Reading an antibody interface with copper resistance protein C

The target is copper resistance protein C from Gammaproteobacteria. Its site combines a short helix, strands bearing hydrophobic side chains, and loops rich in charged residues.

Target sequence: MHIKSLVFLVVLSLALGSRAYAHAVITHTTLQKTPPAAHQPAQVSLFFNSDIETSLSTIELVSKGDLKQPVQFRLGQKRGEILVELPPLPPGEYALQYKVFAADGHLTEDIIRFSIKE

Starting antibody Fv: VH: EVQLVQSGAEVKKPGASVKVSCKASGYSITRGAVHWVRQAPGQGLEWIGGIVPRYGTTKYRQKFQGRVTMTADTSTSTVYMELSSLRSEDTAVYYCARFGSSRGGGYTIRAFAVWGQGTLVTVSS VL: DVQVTQSPSSLSASVGDRVTITCRSSQSFPKNYGVYPLSWYLHKPGKAPQLLIYEASNRASGVPDRFSGSGSGTDFTLTISSLQPEDFATYYCMQTGNPLMTFGQGTKVEIK

Backbone model:
């Protein structure tokens, strides 16, 4: 087992906690605290309990009528953070549907529902 | 001792297909993804796409969409990349590669730490 | 896609020279857990690429101290403090902050 730096020692400690979860699980998001405003682009953070293999993961916005569109996303600043770019959206009910791979290769598929108010 | 060993060089005519294999040892290929990168003569490195062998899930760079297919056989610890409708500009060395990981496996080092030896594919008429 | 552009495209140098190669990204990368998702590779014909630097500044296992990486935001640098005969090769940067990862076009370091 090779540990390369002090940064990896901290990451390793958190990774051991993350190994208690077989799949990547959302721990929180900014959707509740900072909900997207109607007709404005928004950046939403999704926080997972482990690192995500972003290159092969997908995130889709689901709109009324089960209409799905891919959304742009990238690494955020914090461990396990994914930044999702939402286009301007009218008021309504939405979901982010994601297929993400944890660092250990396990797939998690789940849905996060949210509302945009007037 | 993590290793990726690729199939041998191939010569193909335009319009044909090629299927390159990449056999993994020293780790379970059901953990993480395997990526494919190529280099044409006089050109740089180009990411083609990747596969998660546990599920067969793939993602490809747009320019290869429709011509590339990646598959995995976990029982033989092998991934495959097939490129169809070959053109002369597809002449390249093709590499499989994977990201590194921290000890304990909870942190991905998002850089290609392990590479196959490369497979030369020559497309000529 | 996020583009990364290297400079120079090629250079000639002598053993012992200090070599600096830059990589510029079309978009700024935020740090991920204090690090930038940018890596550097060495590539010689007939051999697989070799990882030199990951997370912008961390040397990979077995990479000599003469190799170092630095940078932030959009601008990143690979430095070889004293060029050795085995260092004549082509060098690539790669970004992984965006899911569709991209390589720089490469920098060929040739013997003078």
């Amino acid at each position: 087992m090779h540990i390369k730096s002090l940064v990896f020692l901290v990451v390793l400690s958190l990774a051991l906690g993350s190994r208690a979860y077989a799949h990547a699980v959302i721990t929180h998001t900014t959707l509740q605290k900072t909900p997207p405003a109607a007709h404005q682009p928004a950046q939403v953070s999704l926080f997972f309990n482990s690192d995500i293999e972003t290159s092969l993961s997908t995130i889709e916005l689901v709109s009324k009528g089960d209409l799905k569109q891919p959304v742009q996303f990238r690494l955020g600043q914090k461990r396990g953070e994914i930044l999702v770019e939402l286009p301007p959206l009218p008021p309504g009910e939405y979901a982010l549907q994601y297929k993400v791979f944890a660092a250990d290769g396990h797939l998690t598929e789940d849905i996060i529902r949210f509302s945009i108010k007037e | 001792e993590v290793q990726l060993v690729q199939s041998g060089a191939e010569v193909k005519k335009p319009g044909a297909s090629v299927k390159v294999s990449c056999k993994a040892s020293g780790y379970s290929i059901t953990r993480g993804a395997v990526h494919w990168v190529r280099q044409a003569p006089g050109q740089g490195l180009e990411w083609i796409g990747g596969i998660v062998p546990r599920y067969g899930t793939t993602k490809y760079r747009q320019k290869f969409q429709g011509r590339v297919t990646m598959t995995a056989d976990t029982s033989t610890s092998t991934v495959y990349m097939e490129l169809s409708s070959l053109r002369s500009e597809d002449t390249a060395v093709y590499y499989c590669a994977r990201f590194g990981s921290s000890r304990g496996g909870g942190y991905t080092i998002r850089a290609f730490a392990v590479w196959g030896q490369g497979t030369l594919v020559t497309v000529s008429s | 896609d996020v583009q990364v552009t290297q400079s120079p495209s090629s250079l000639s140098a002598s053993v012992g020279d200090r070599v600096t190669i830059t990589c510029r990204s079309s978009q700024s990368f935020p740090k991920n857990y204090g690090v930038y998702p940018l890596s550097w590779y060495l590539h010689k014909p007939g051999k697989a690429p070799q990882l030199l630097i990951y997370e912008a500044s961390n040397r990979a296992s077995g990479v000599p101290d003469r190799f170092s990486g630095s940078g932030s935001g959009t601008d990143f640098t690979l430095t070889i403090s004293s060029l050795q005969p085995e260092d004549f090769a082509t060098y690539y940067c790669m970004q992984t902050g965006n899911p569709l990862m991209t390589f720089g076009q490469g920098t060929k370091v040739e013997i003078k």

The structures are modeled, so read every binding effect as a prediction rather than a measurement. Binder residues carry H: or L: for the heavy or light chain and are numbered sequentially along each; unprefixed residues belong to the target. Each mutant is made from, and compared with, the incumbent, the best design so far.

1. H:Arg54 rests against His106, while H:Tyr107 only grazes Asp51. Is H:R54K + H:Y107G an upgrade? No, it is predicted to be a sideways move, and the incumbent stays. The lysine hydrogen-bonds to His106 and the glycine makes no lasting contact. Lysine plausibly substitutes for arginine, and the tyrosine has little to lose in this pose.

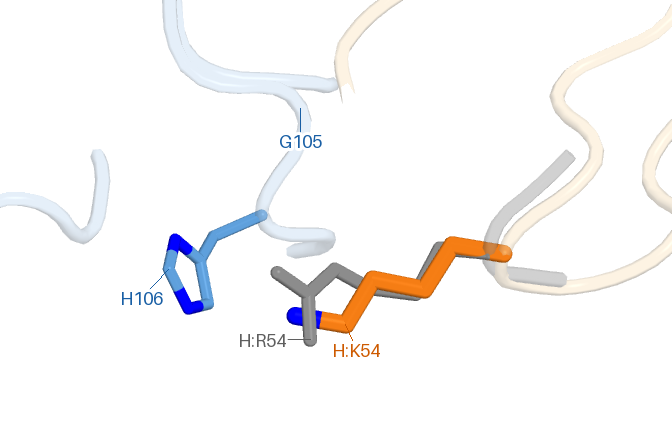
H:R54K beside Gly105 and His106, with the old side chain gray, the new one orange and target residues blue. The close-ups each come from a single predicted structure, whose polar contacts are dashed; some don't hold up in repeat predictions, and the text doesn't count them.

2. H:Gly50 lightly brushes Leu56. After H:G50D, how well does the antibody bind? Probably less well, by the prediction. No reliable pose emerges, but a carboxylate may be costly to bury beside a leucine.

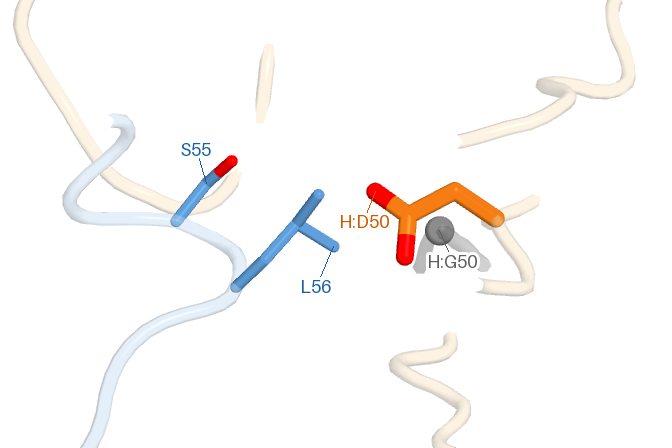
H:G50D near Ser55 and Leu56.

3. Return to H:Arg54, lying against His106. What is the expected effect of H:R54Y? It is expected to diminish binding. The mutant cannot be placed with confidence. Since lysine is tolerated here, a flexible, positive side chain may fit better than a rigid ring.

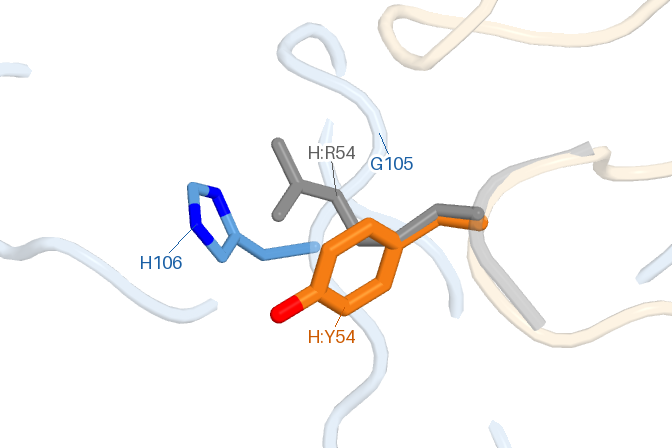
H:R54Y laid onto the earlier pose, with Gly105 and His106.

4. L:Lys31 skims Gly76 and Gln77, while L:Asn32 leans on Leu75 and hydrogen-bonds to the Gly76 backbone. How would L:K31D + L:N32D change engagement? It weakens predicted engagement. The pose is uncertain, so we can only suspect the added negative charge or the loss of asparagine's hydrogen-bond donor.

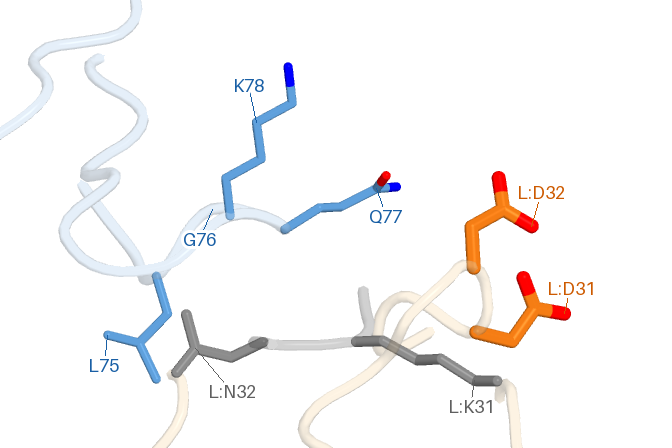
L:K31D + L:N32D laid onto the earlier pose, beside Leu75 through Lys78.

5. H:Arg31 lies against Asp104, and L:Lys31 sits at the fringe of Gly76 and Gln77. Does H:R31S + L:K31D make the binder less sticky? Yes, much less sticky in the prediction. No dependable pose results. Removing a positive charge beside Asp104 could hurt, but so could the light chain's charge reversal.

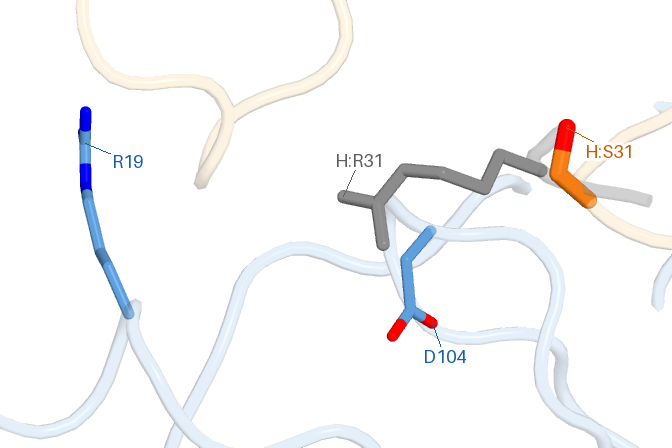
H:R31S with Arg19 and Asp104.

6. H:Gly50 just reaches Leu56, while L:Tyr33 pairs backbones with Gln77 and rests on Arg79. What happens to binding with H:G50F + L:Y33W? It is predicted to go down. Both replacements add bulk, so crowding is possible, though without a trustworthy pose we cannot blame either.

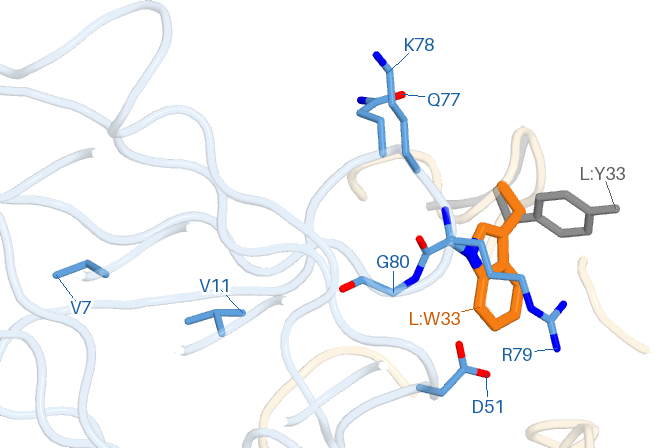
L:Y33W with nearby target residues, including Asp51, Gln77 and Arg79.

7. L:Asn32 contacts Leu75 and the Gly76 backbone, whereas L:Ser61 has no regular target partner. Is L:N32W + L:S61Q an upgrade? No, it is a computed sideways move, and neither replacement is kept. Tryptophan retains the Leu75 contact without the hydrogen bond, glutamine stays unengaged, and H:Lys59 loses its bond to Ser57. Packing by the large ring may offset these losses.

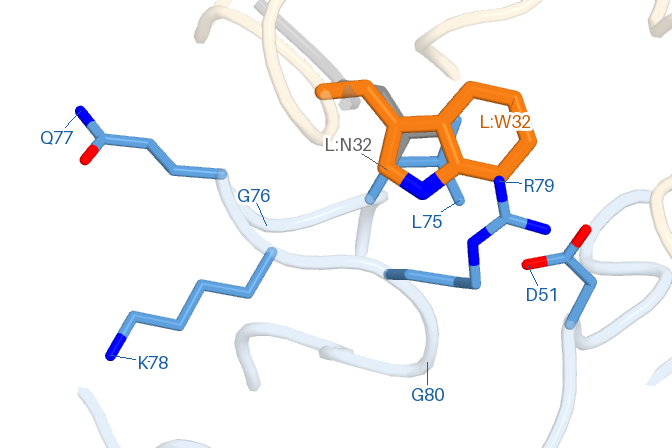
L:N32W with Asp51 and Leu75 through Gly80.

8. H:Phe99 hardly meets Glu53, and L:Pro99 sits against Phe73. After H:F99R + L:P99I, how well does the antibody bind? Probably better, by the prediction, and this mutant becomes the incumbent. In a shifted pose, the arginine forms salt bridges with Asp51 and Glu53. The isoleucine contacts Gln72 and Phe73 and pairs backbones with Ser55. Charge complementarity may help, as may the backbone NH that proline lacks; we cannot divide the credit.

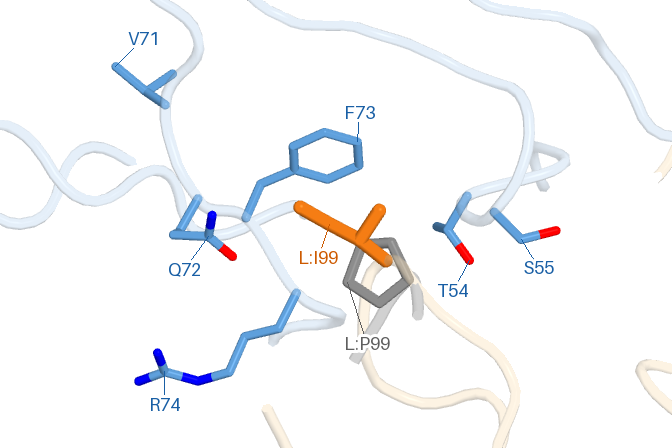
L:P99I with Thr54, Ser55 and Val71 through Arg74.

9. H:Tyr55 nestles against Phe101, His106 and Leu107 and hydrogen-bonds to the Leu107 backbone. L:Asn32 touches Leu75 and now bonds to the backbones of Gly76, Lys78 and Glu81. What should we expect from H:Y55F + L:N32S? Binding is expected to diminish sharply. No pose is convincing, but deleting the hydroxyl and shortening the asparagine could each break bonds to the target's backbone.

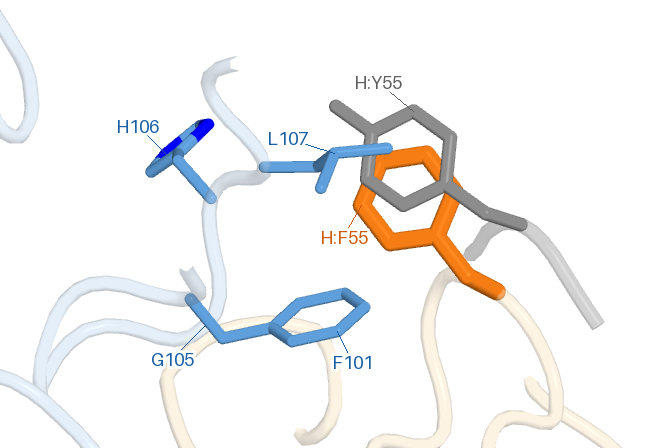
H:Y55F among Phe101, Gly105, His106 and Leu107.

10. Take L:Asn32 alone, with its Leu75 contact and those same backbone bonds. How would L:N32D change engagement? It weakens modeled engagement. The aspartate holds no steady contact, although H:Tyr107 picks up Arg79. The likely trouble is that a carboxylate cannot donate hydrogen bonds to backbone carbonyls.

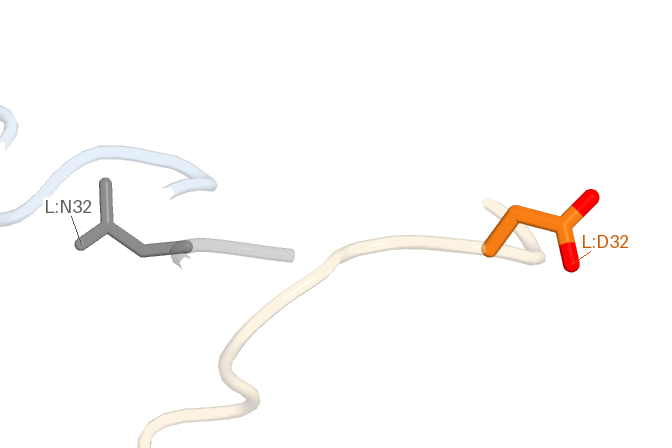
L:N32D with the earlier binder laid onto the mutant's pose and no target residue near enough to draw.

11. H:Gly50 still grazes Leu56, and L:Asn32 still holds Leu75 and the neighboring loop. Does H:G50P + L:N32D make the binder less sticky? No, it is predicted to become stickier, and both replacements enter the incumbent. The pose shifts: proline settles against Leu56, the aspartate only brushes Gln77, and H:Tyr107 bonds to Arg79. Because L:N32D alone does harm, the gain points to proline, whose compact nonpolar ring may suit Leu56 better than a charged or bulky group.

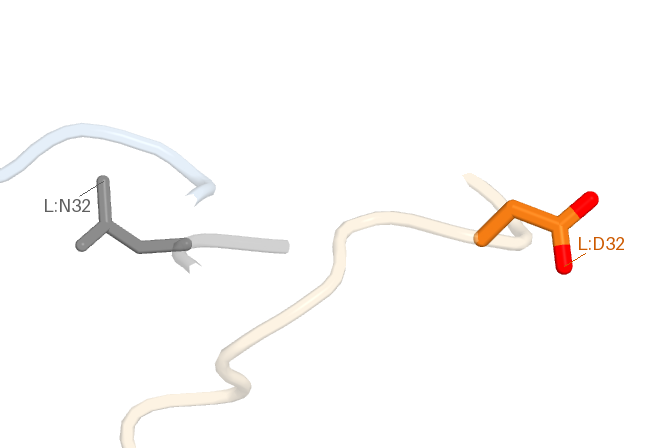
L:N32D in the paired mutant, with the earlier binder laid onto the new pose and no target residue within drawing range.

12. H:Tyr107 now lies along Arg79 and hydrogen-bonds to it, while L:Tyr33 rests on Gln77. What happens to binding with H:Y107D + L:Y33V? It is predicted to fall steeply. Aspartate touches Arg79 without the hydrogen bond, and valine scarcely reaches Gln77. Either shorter side chain may lack the necessary reach; opposite charges alone do not guarantee a salt bridge.

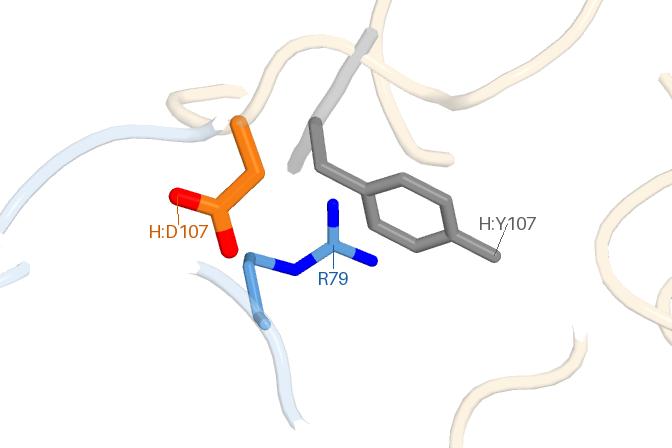
H:Y107D beside Arg79.

13. H:Gly106 has no stable target contact, while L:Val35 pairs backbones with Gln77 and presses on Lys78 and Arg79. Is H:G106F + L:V35Q an upgrade? No, it is a large predicted downgrade. The pose moves, glutamine lets go of the loop, and phenylalanine merely grazes Val7. H:Arg99 and H:Arg110 lose their salt bridges to Asp51. Either new side chain could be unsettling the fit.

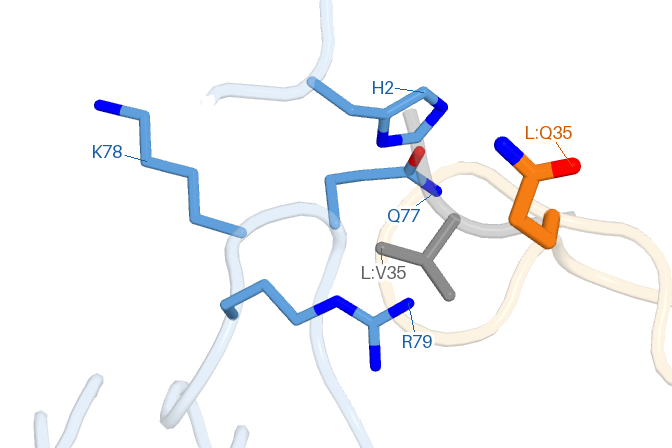
L:V35Q with His2, Gln77, Lys78 and Arg79.

14. H:Val52 sits against Phe101 and Gly105. How would H:V52I change engagement? It strengthens predicted engagement, giving a new incumbent. Isoleucine keeps those neighbors and reaches Leu56, which H:Lys59 also contacts again. The extra carbon probably fills a small hydrophobic gap.

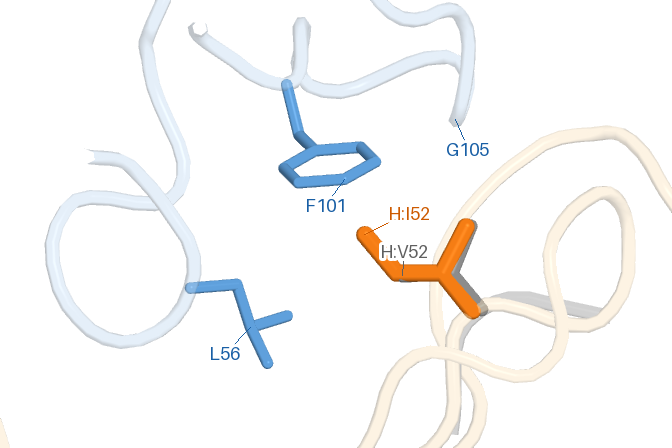
H:V52I among Leu56, Phe101 and Gly105.

15. L:Val35 bonds to Gln77 through its backbone and lies against Lys78 and Arg79. What is the expected effect of L:V35S? It is expected to diminish binding greatly. Serine keeps the backbone bond but loses the packing, and L:Gly34 loses its own bond to Gln77. Valine's branched, nonpolar side chain seems to brace the two loops together.

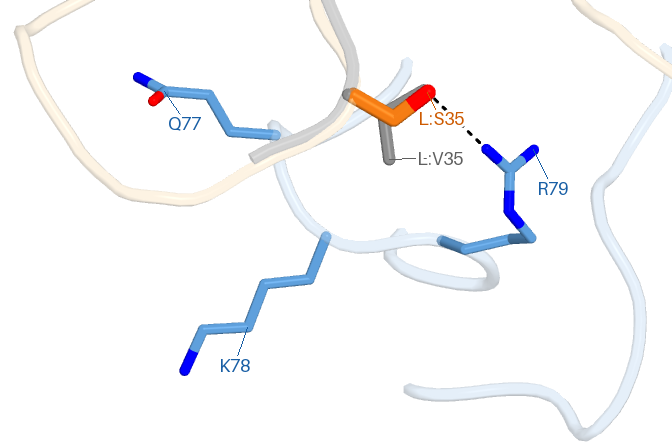
L:V35S beside Gln77, Lys78 and Arg79.

16. H:Tyr107 meets Arg79 through both packing and a hydrogen bond. What happens to binding with H:Y107F? It drops heavily in the prediction. Phenylalanine touches Asn49, Ser50, Asp51, Arg79 and Gly80, yet the hydrogen bond disappears, along with the H:Arg110 salt bridge to Asp51 and the L:Gly34 bond to Gln77. The hydroxyl apparently organizes a polar network that broader packing cannot replace.

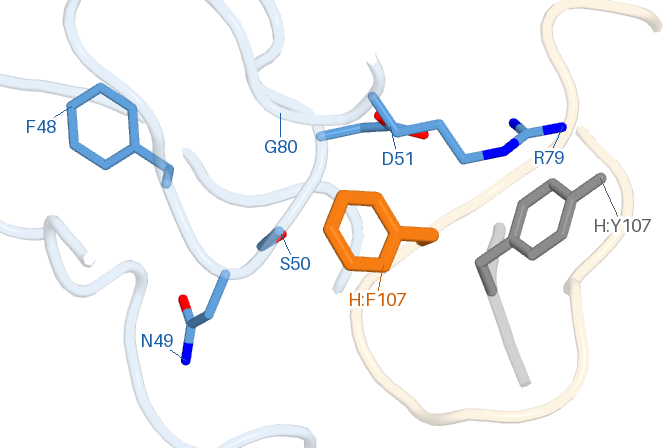
H:Y107F with Phe48 through Asp51, Arg79 and Gly80.

The best design overall is mutant 14, carrying H:G50P + H:V52I + H:F99R + L:N32D + L:P99I. It is predicted to bind far better than the starting design, and its interface is modeled with confidence.

Final sequence: VH: EVQLVQSGAEVKKPGASVKVSCKASGYSITRGAVHWVRQAPGQGLEWIGPIIPRYGTTKYRQKFQGRVTMTADTSTSTVYMELSSLRSEDTAVYYCARRGSSRGGGYTIRAFAVWGQGTLVTVSS VL: DVQVTQSPSSLSASVGDRVTITCRSSQSFPKDYGVYPLSWYLHKPGKAPQLLIYEASNRASGVPDRFSGSGSGTDFTLTISSLQPEDFATYYCMQTGNILMTFGQGTKVEIK

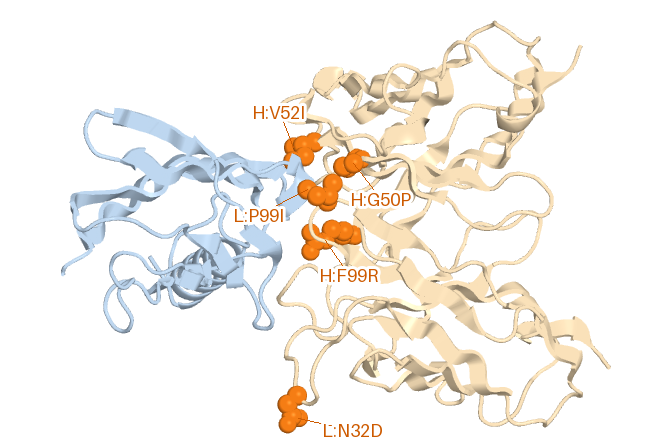
The whole final complex, with the target pale blue, the binder pale orange and side chains that differ from the start as orange spheres.

So what does this target want from a binder? Around Leu56 and Phe101, the predictions favor snug nonpolar side chains, H:Pro50 and H:Ile52. Nearby, they favor keeping H:Tyr55 within reach of the Leu107 backbone and a flexible, positive residue such as H:Arg54 beside His106. Acidic Asp51 and Glu53 are matched by H:Arg99, with H:Arg110 also bridging to Asp51. L:Ile99 is favored in combination with H:Arg99, while L:Asp32 shows no benefit of its own.

Along Gln77 to Arg79, the predictions favor backbone pairing supported by L:Val35 and, in the final pose, the hydroxyl-bearing ring of H:Tyr107. They argue against polar replacements for that valine, removing that hydroxyl, putting aspartate beside Leu56, and exchanging H:Arg54 for tyrosine.